Q: A phenylalanine on a short helix sits in the middle of this site on a Bacillales spore coat protein. The binder is a 73-residue, two-helix miniprotein.

Target: MKNCCICEEMKVLWKEQKMLAEFCKGFRFVHLPKMKDTIPFMLQSSDEHVPFTAIIDGGTTSYFRLEKLDDNCRAQLTLLKPIDFKGRLAVTPEDLYALKKTSLCIHVEICSFCAITPLSIDLIDRPLPIIESKM

Starting binder: QPASFSPYNPGHFFFLRQQLALFLARFLKQVQQQIARKERNGRISSEEARRLRRRLRRKRRKLRRFRREIRRR

This is the structural model for those sequences.
Amino acid sequence: MKNCCICEEMKVLWKEQKMLAEFCKGFRFVHLPKMKDTIPFMLQSSDEHVPFTAIIDGGTTSYFRLEKLDDNCRAQLTLLKPIDFKGRLAVTPEDLYALKKTSLCIHVEICSFCAITPLSIDLIDRPLPIIESKM
Amino acid sequence: QPASFSPYNPGHFFFLRQQLALFLARFLKQVQQQIARKERNGRISSEEARRLRRRLRRKRRKLRRFRREIRRR
Repeated sequence: MKNCCICEEMKVLWKEQKMLAEFCKGFRFVHLPKMKDTIPFMLQSSDEHVPFTAIIDGGTTSYFRLEKLDDNCRAQLTLLKPIDFKGRLAVTPEDLYALKKTSLCIHVEICSFCAITPLSIDLIDRPLPIIESKM
Repeated sequence: QPASFSPYNPGHFFFLRQQLALFLARFLKQVQQQIARKERNGRISSEEARRLRRRLRRKRRKLRRFRREIRRR
């Protein structure tokens, strides 16, 4: 039914990610937001409509960056580490505060998924709040 | 379900493009402010500031085209 329409959506995301990266190039001032080159996203399996999940050090992630997409709709994805507001691995979606790139990559068949859910680019390298608690 | 930082309900690339346009507009506004500040403080030359402002104008034209395309979809 949605054989490769998901792949066409992934191609759009890749084009928008490239545009984002090129748009931010050429301005490197200390007090600007970090240059953004990542549109984070989630994938949903066609069978259960649950988030596709991969293993990282100390837990799991459902958050990805597109690194490559070939003509056969095979993608290389970088795993993004979910971070809570204390800088720890976020265990639940409610705890998600920031995303950080890892060096871990996986390969997937894009057409095996039923949905792509883009996430806010502001999550990428979102600075942690300074929290000082006195008891 | 966190508010503006949780994408628990974005289903469409229309919303992605809106978020991109907002981010890029904020970024370019901050760039404009930084160019002016650094020129006033002598941290960049007037020639360098002119070069950066030309680049900023090109990026603003590209953003306007991008925003028009969002509205056509």

How do they meet?

A: Both binder helices touch that phenylalanine, target F23, and the loop following it. All structures and binding effects here are computed, not measured.

Q: Describe the change in predicted affinity from the binder edits R17Q and L52E.

A: It holds about steady, so neither edit is kept. Binder E52 hydrogen-bonds to the backbone of target R28, F29 and V30, which leucine's side chain cannot do. Binder Q17 trades a salt bridge with target E16 for a hydrogen bond. Gain and loss may cancel.

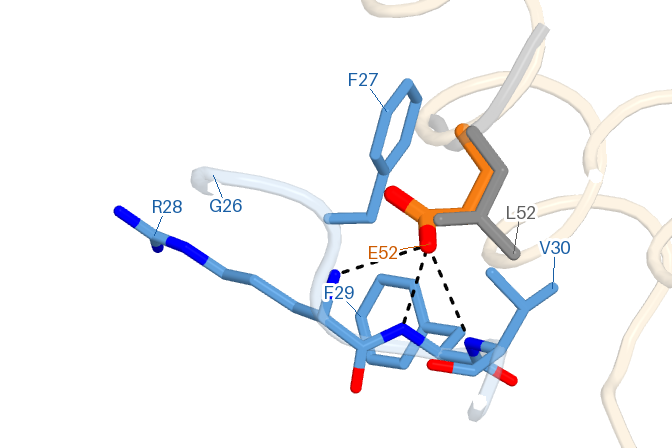
L52E beside target G26 to V30, with the old side chain gray, the new one orange and target residues blue. These views use one predicted model apiece and draw its polar contacts as dashes; some don't hold up in repeat predictions, and the text doesn't count them.

Q: Is weaker binding predicted with F23Y, L52E and K62R?

A: No, better binding is predicted, and this becomes the working design. Binder Y23 keeps the old ring's contacts with target L20, K36 and I121, adding M35 and a hydrogen bond to the K36 backbone. Binder E52 again engages the loop backbone, and R62 stays against target F23. Both sets of hydrogen bonds plausibly help, though neither is isolated.

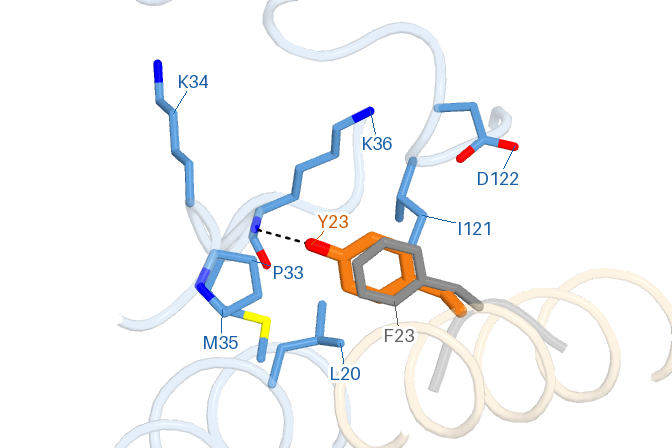
F23Y among target L20, M35, K36 and I121.

Q: Tell me if I35F with E52I compromises predicted binding.

A: Predicted binding is intact, but no better, so the working design stands. Binder F35 loses touch with target V30, and I52 gives up the backbone bonds, resting only on target F29. These losses don't explain the tie.

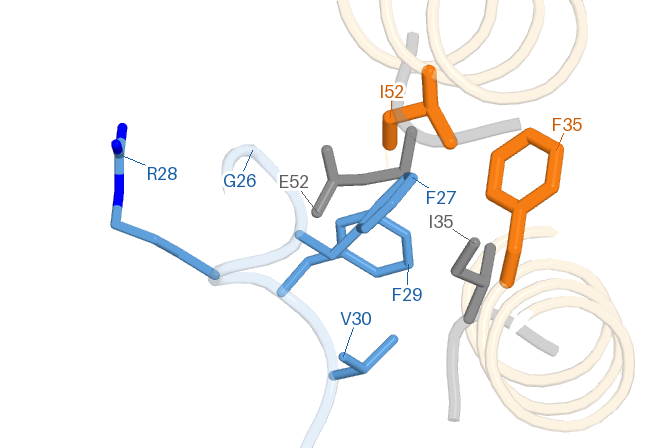
E52I and I35F near target G26 to V30.

Q: Evaluate the effect of Y8M, E52W and K59V on modelled affinity.

A: Predicted affinity decreases, and the edits are dropped. Binder M8 leaves target C5, W52 merely grazes target V30, and V59 loses lysine's bonds to the backbone of target E22 and K25. The binder shifts, perhaps because two polar anchors disappear together.

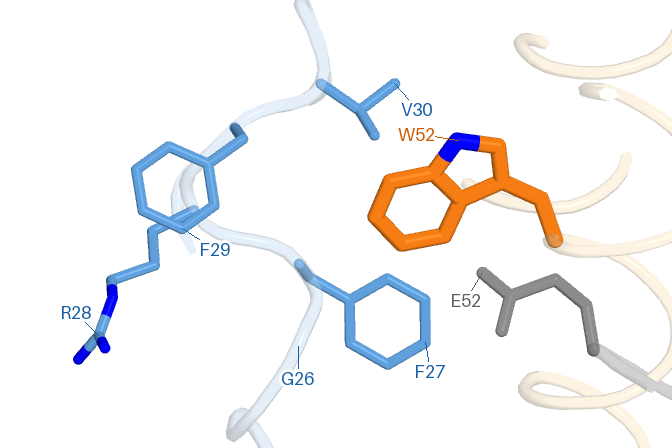
E52W beside target G26 to V30.

Q: How does predicted affinity change with L16F, R26M and E52K?

A: It stays about level, and nothing carries forward. Binder F16 covers target I39 and P118 as leucine does, while M26 forfeits the salt bridge to target D122. Binder K52 replaces glutamate's hydrogen bonds with one to the target G26 backbone, which may partly compensate.

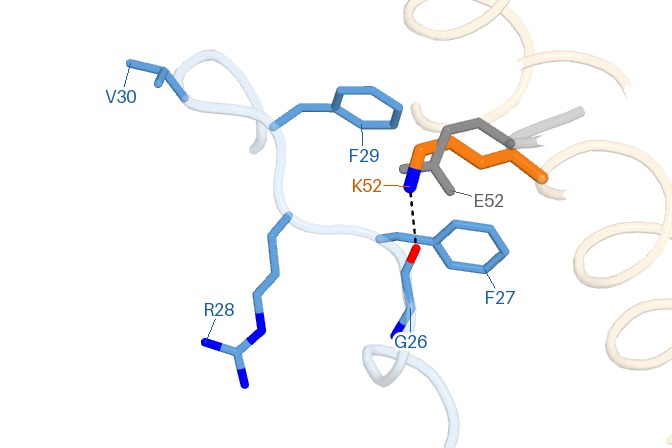
E52K beside target G26 to V30.

Q: Would one expect R17K, E48Q and E52L to bind less well than the working design?

A: Yes, weaker binding is expected, so they are discarded. Binder K17 keeps its charge but loses the salt bridge to target E16. Binder Q48 leaves target F29, and L52 touches the loop's rings without bonding to its backbone. The lost polar contacts are a likely cause.

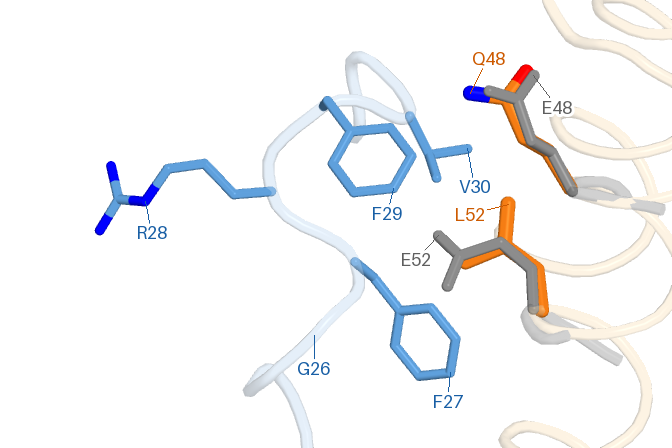
E52L and E48Q near target G26 to V30.

Q: Are L20F, L28N and V31I expected to compromise binding?

A: Yes, predicted binding suffers, and they are set aside. Binder F20 loses leucine's contacts with target I39 and I121, and polar N28 hardly reaches target F23, though binder I31 picks up that ring. The binder moves, possibly reflecting excess bulk at 20 or lost hydrophobic cover at 28.

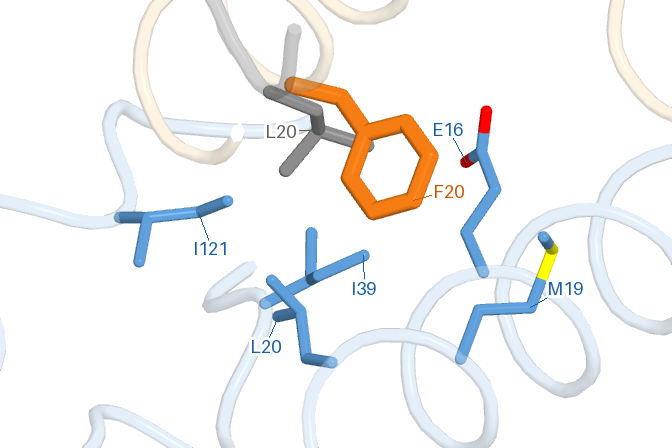
L20F among target E16, M19, L20, I39 and I121.

Q: Evaluate R17H with K59I.

A: Predicted affinity decreases sharply, so the working design stays. The shorter, largely neutral binder H17 loses the salt bridge to target E16. Binder I59 loses lysine's backbone bonds and target F23, lying against target F27 and F29. The binder repositions, and its L20 leaves target I39 and I121. Either edit could be responsible.

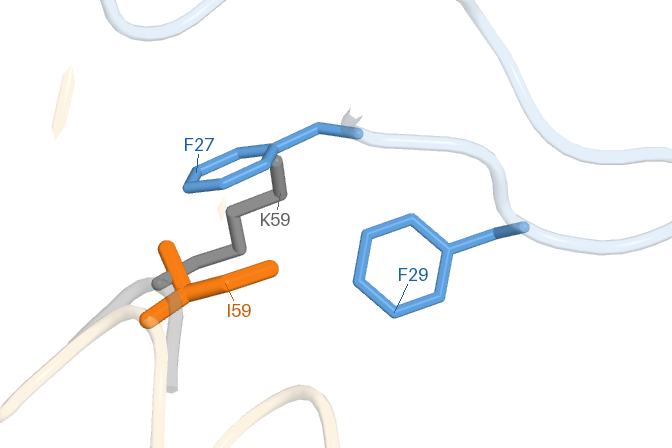
K59I near target F27 and F29, with the old binder laid onto the new pose.

Q: Describe what H12I, L20I and K59R do to predicted affinity.

A: It holds roughly steady, and none is kept. Binder I12 retains target P118 but loses T117. Binder I20 retains target I39 and I121 but loses E16 and L20. Binder R59, like lysine, lies along target F23 and F27 while hydrogen-bonding to backbone, so the essentials may be preserved.

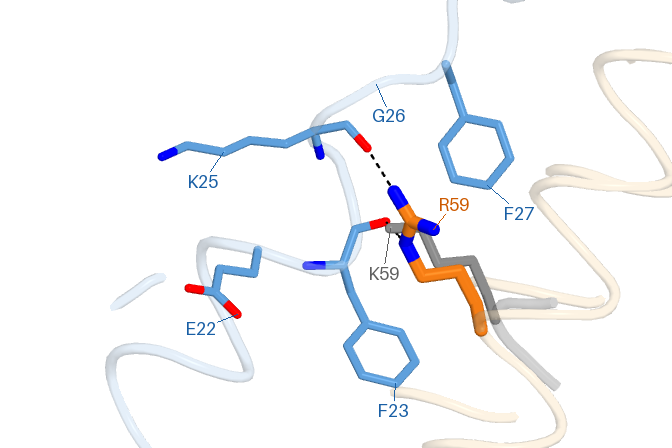
K59R among target E22, F23, K25, G26 and F27.

Q: Would weaker binding be expected from I44L and R51K?

A: No, comparable binding is predicted, leaving the working design unchanged. Binder L44 touches target F29 as isoleucine does, while K51 only brushes the ring that arginine rests on. That contact may matter little.

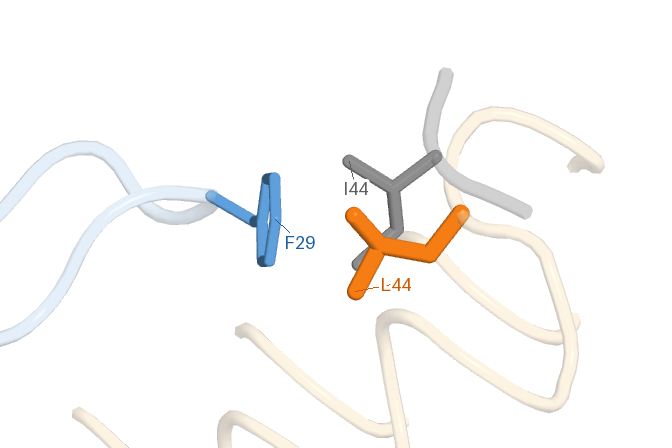
I44L beside target F29.

Q: Tell me if A3G with F66Y compromises modelled binding.

A: It doesn't; predicted binding strengthens, and both edits join the working design. Binder Y66 keeps the ring against target E16 and M19, and its hydroxyl allows a new hydrogen bond to E16. Binder position 3 has no lasting contact either way, so tyrosine is the likelier contributor, although this step doesn't separate them.

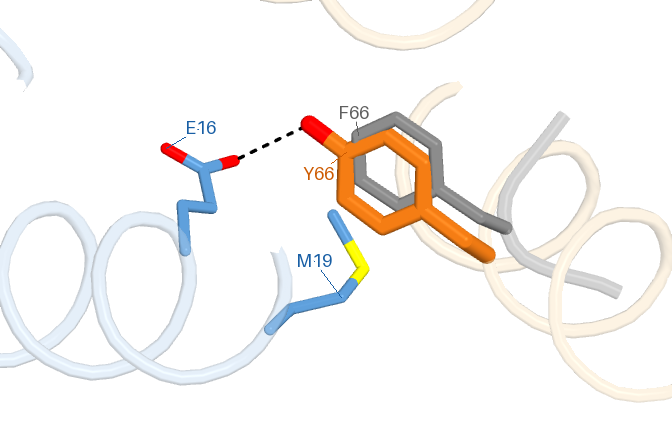
F66Y beside target E16 and M19.

Q: Evaluate the effect of I70L and R73I.

A: Predicted affinity drops steeply, and both are rejected. Binder position 70 loses only a glancing touch on target E16, and binder position 73 has no stable contact before or after. The contacts don't account for so large a fall.

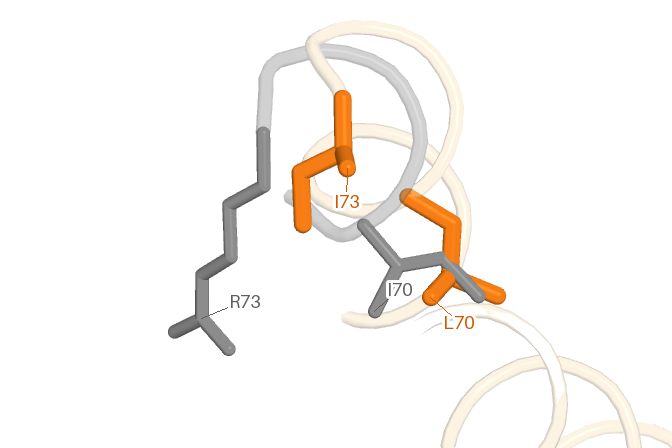
R73I and I70L, with the old binder laid onto the new pose and no target residue near enough to draw.

Q: What change in predicted affinity follows L24I and L28Y?

A: It falls, so both leucines stay. Binder I24 loses target M19, while Y28 gains target F27 and a hydrogen bond to the target F23 backbone. Nearby, binder Y23 loses target M35. The altered shapes may disturb packing more than the new bond repays.

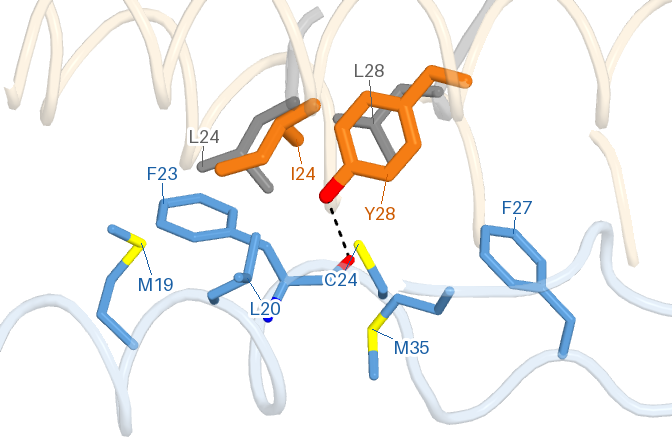
L24I and L28Y among target M19, L20, F23, F27 and M35.

Q: Would K38R, E52M and Y66W be expected to weaken binding?

A: Yes, weaker binding is predicted, and none carries forward. Binder R38 keeps the bond to the target F29 backbone but loses one to target H31. Binder M52 loses glutamate's backbone bonds, and W66 still covers target E16 and M19 without tyrosine's hydrogen bond. Packing apparently fails to replace these polar contacts.

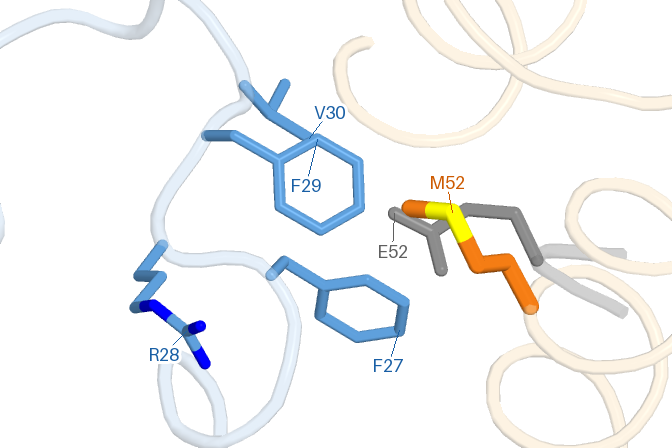
E52M beside target F27 to V30.

Q: Tell me if Q18K, E48Q and K59F compromise computed binding.

A: They don't; predicted binding improves, and all three enter the working design. Binder F59 gives up lysine's backbone bonds but spreads over target E22, F23, G26 and F27. A flat ring may suit this aromatic patch better than branched valine or isoleucine. Binder Q48 still touches target F29, and position 18 remains without a lasting contact, but no edit's share is isolated.

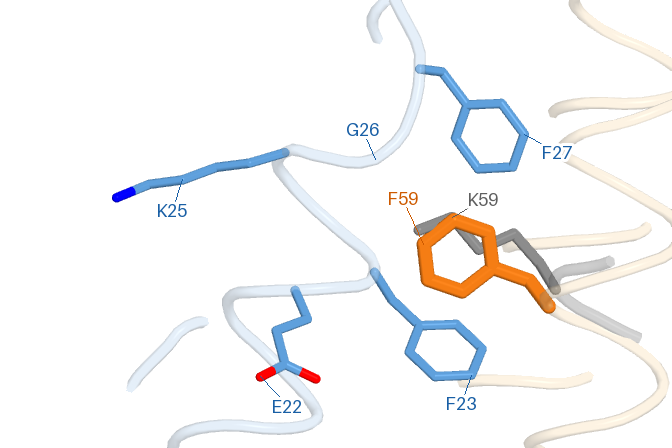
K59F among target E22, F23, K25, G26 and F27.

Q: Evaluate F5L, L28V and L63I.

A: Predicted affinity decreases greatly, and the edits are dropped. Binder L5 loses target L119, V28 loses target F23 and F27, and I63 also loses target F23. Smaller or differently branched side chains seem unable to reach, despite being hydrophobic.

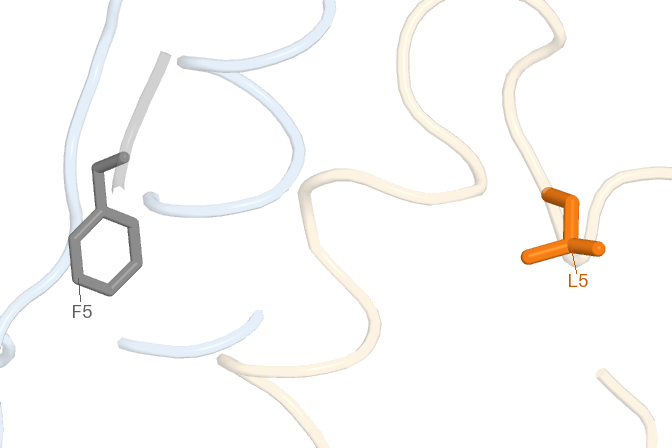
F5L, with the old binder laid onto the new pose and no target residue near enough to draw.

Q: Which design comes out best overall?

A: The one carrying A3G, Q18K, F23Y, E48Q, L52E, K59F, K62R and F66Y. It is predicted to bind far better than the start, with a confidently modelled interface.

Final binder: QPGSFSPYNPGHFFFLRKQLALYLARFLKQVQQQIARKERNGRISSEQARRERRRLRRFRRRLRRYRREIRRR

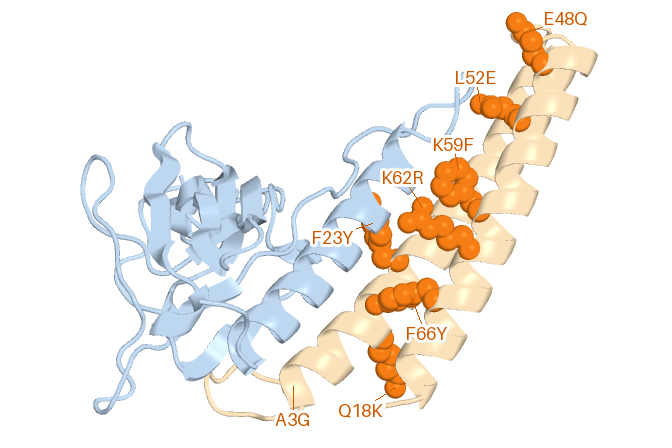
The final complex, with the target pale blue, the binder pale orange and side chains that differ from the start as orange spheres.

Q: What does this target want from a binder?

A: The predictions favor a hydrophobic core: binder L24, F27, L28, F59 and L63 around target F23, with binder L16 and L20 against target I39. Around it they favor well-placed polar groups: binder R17 and Y66 for target E16, binder Y23 for the target K36 backbone, and binder E52 for the backbone of target R28 to V30, although designs with isoleucine or lysine at 52 tie.

They disfavor designs with lysine or histidine at binder position 17, phenylalanine at 20, replacements for leucine at 28, or valine or isoleucine at 59. Even the binder's C-terminal end, with hardly any contact, calls for caution. Because every step combines edits, each single-position preference remains an inference.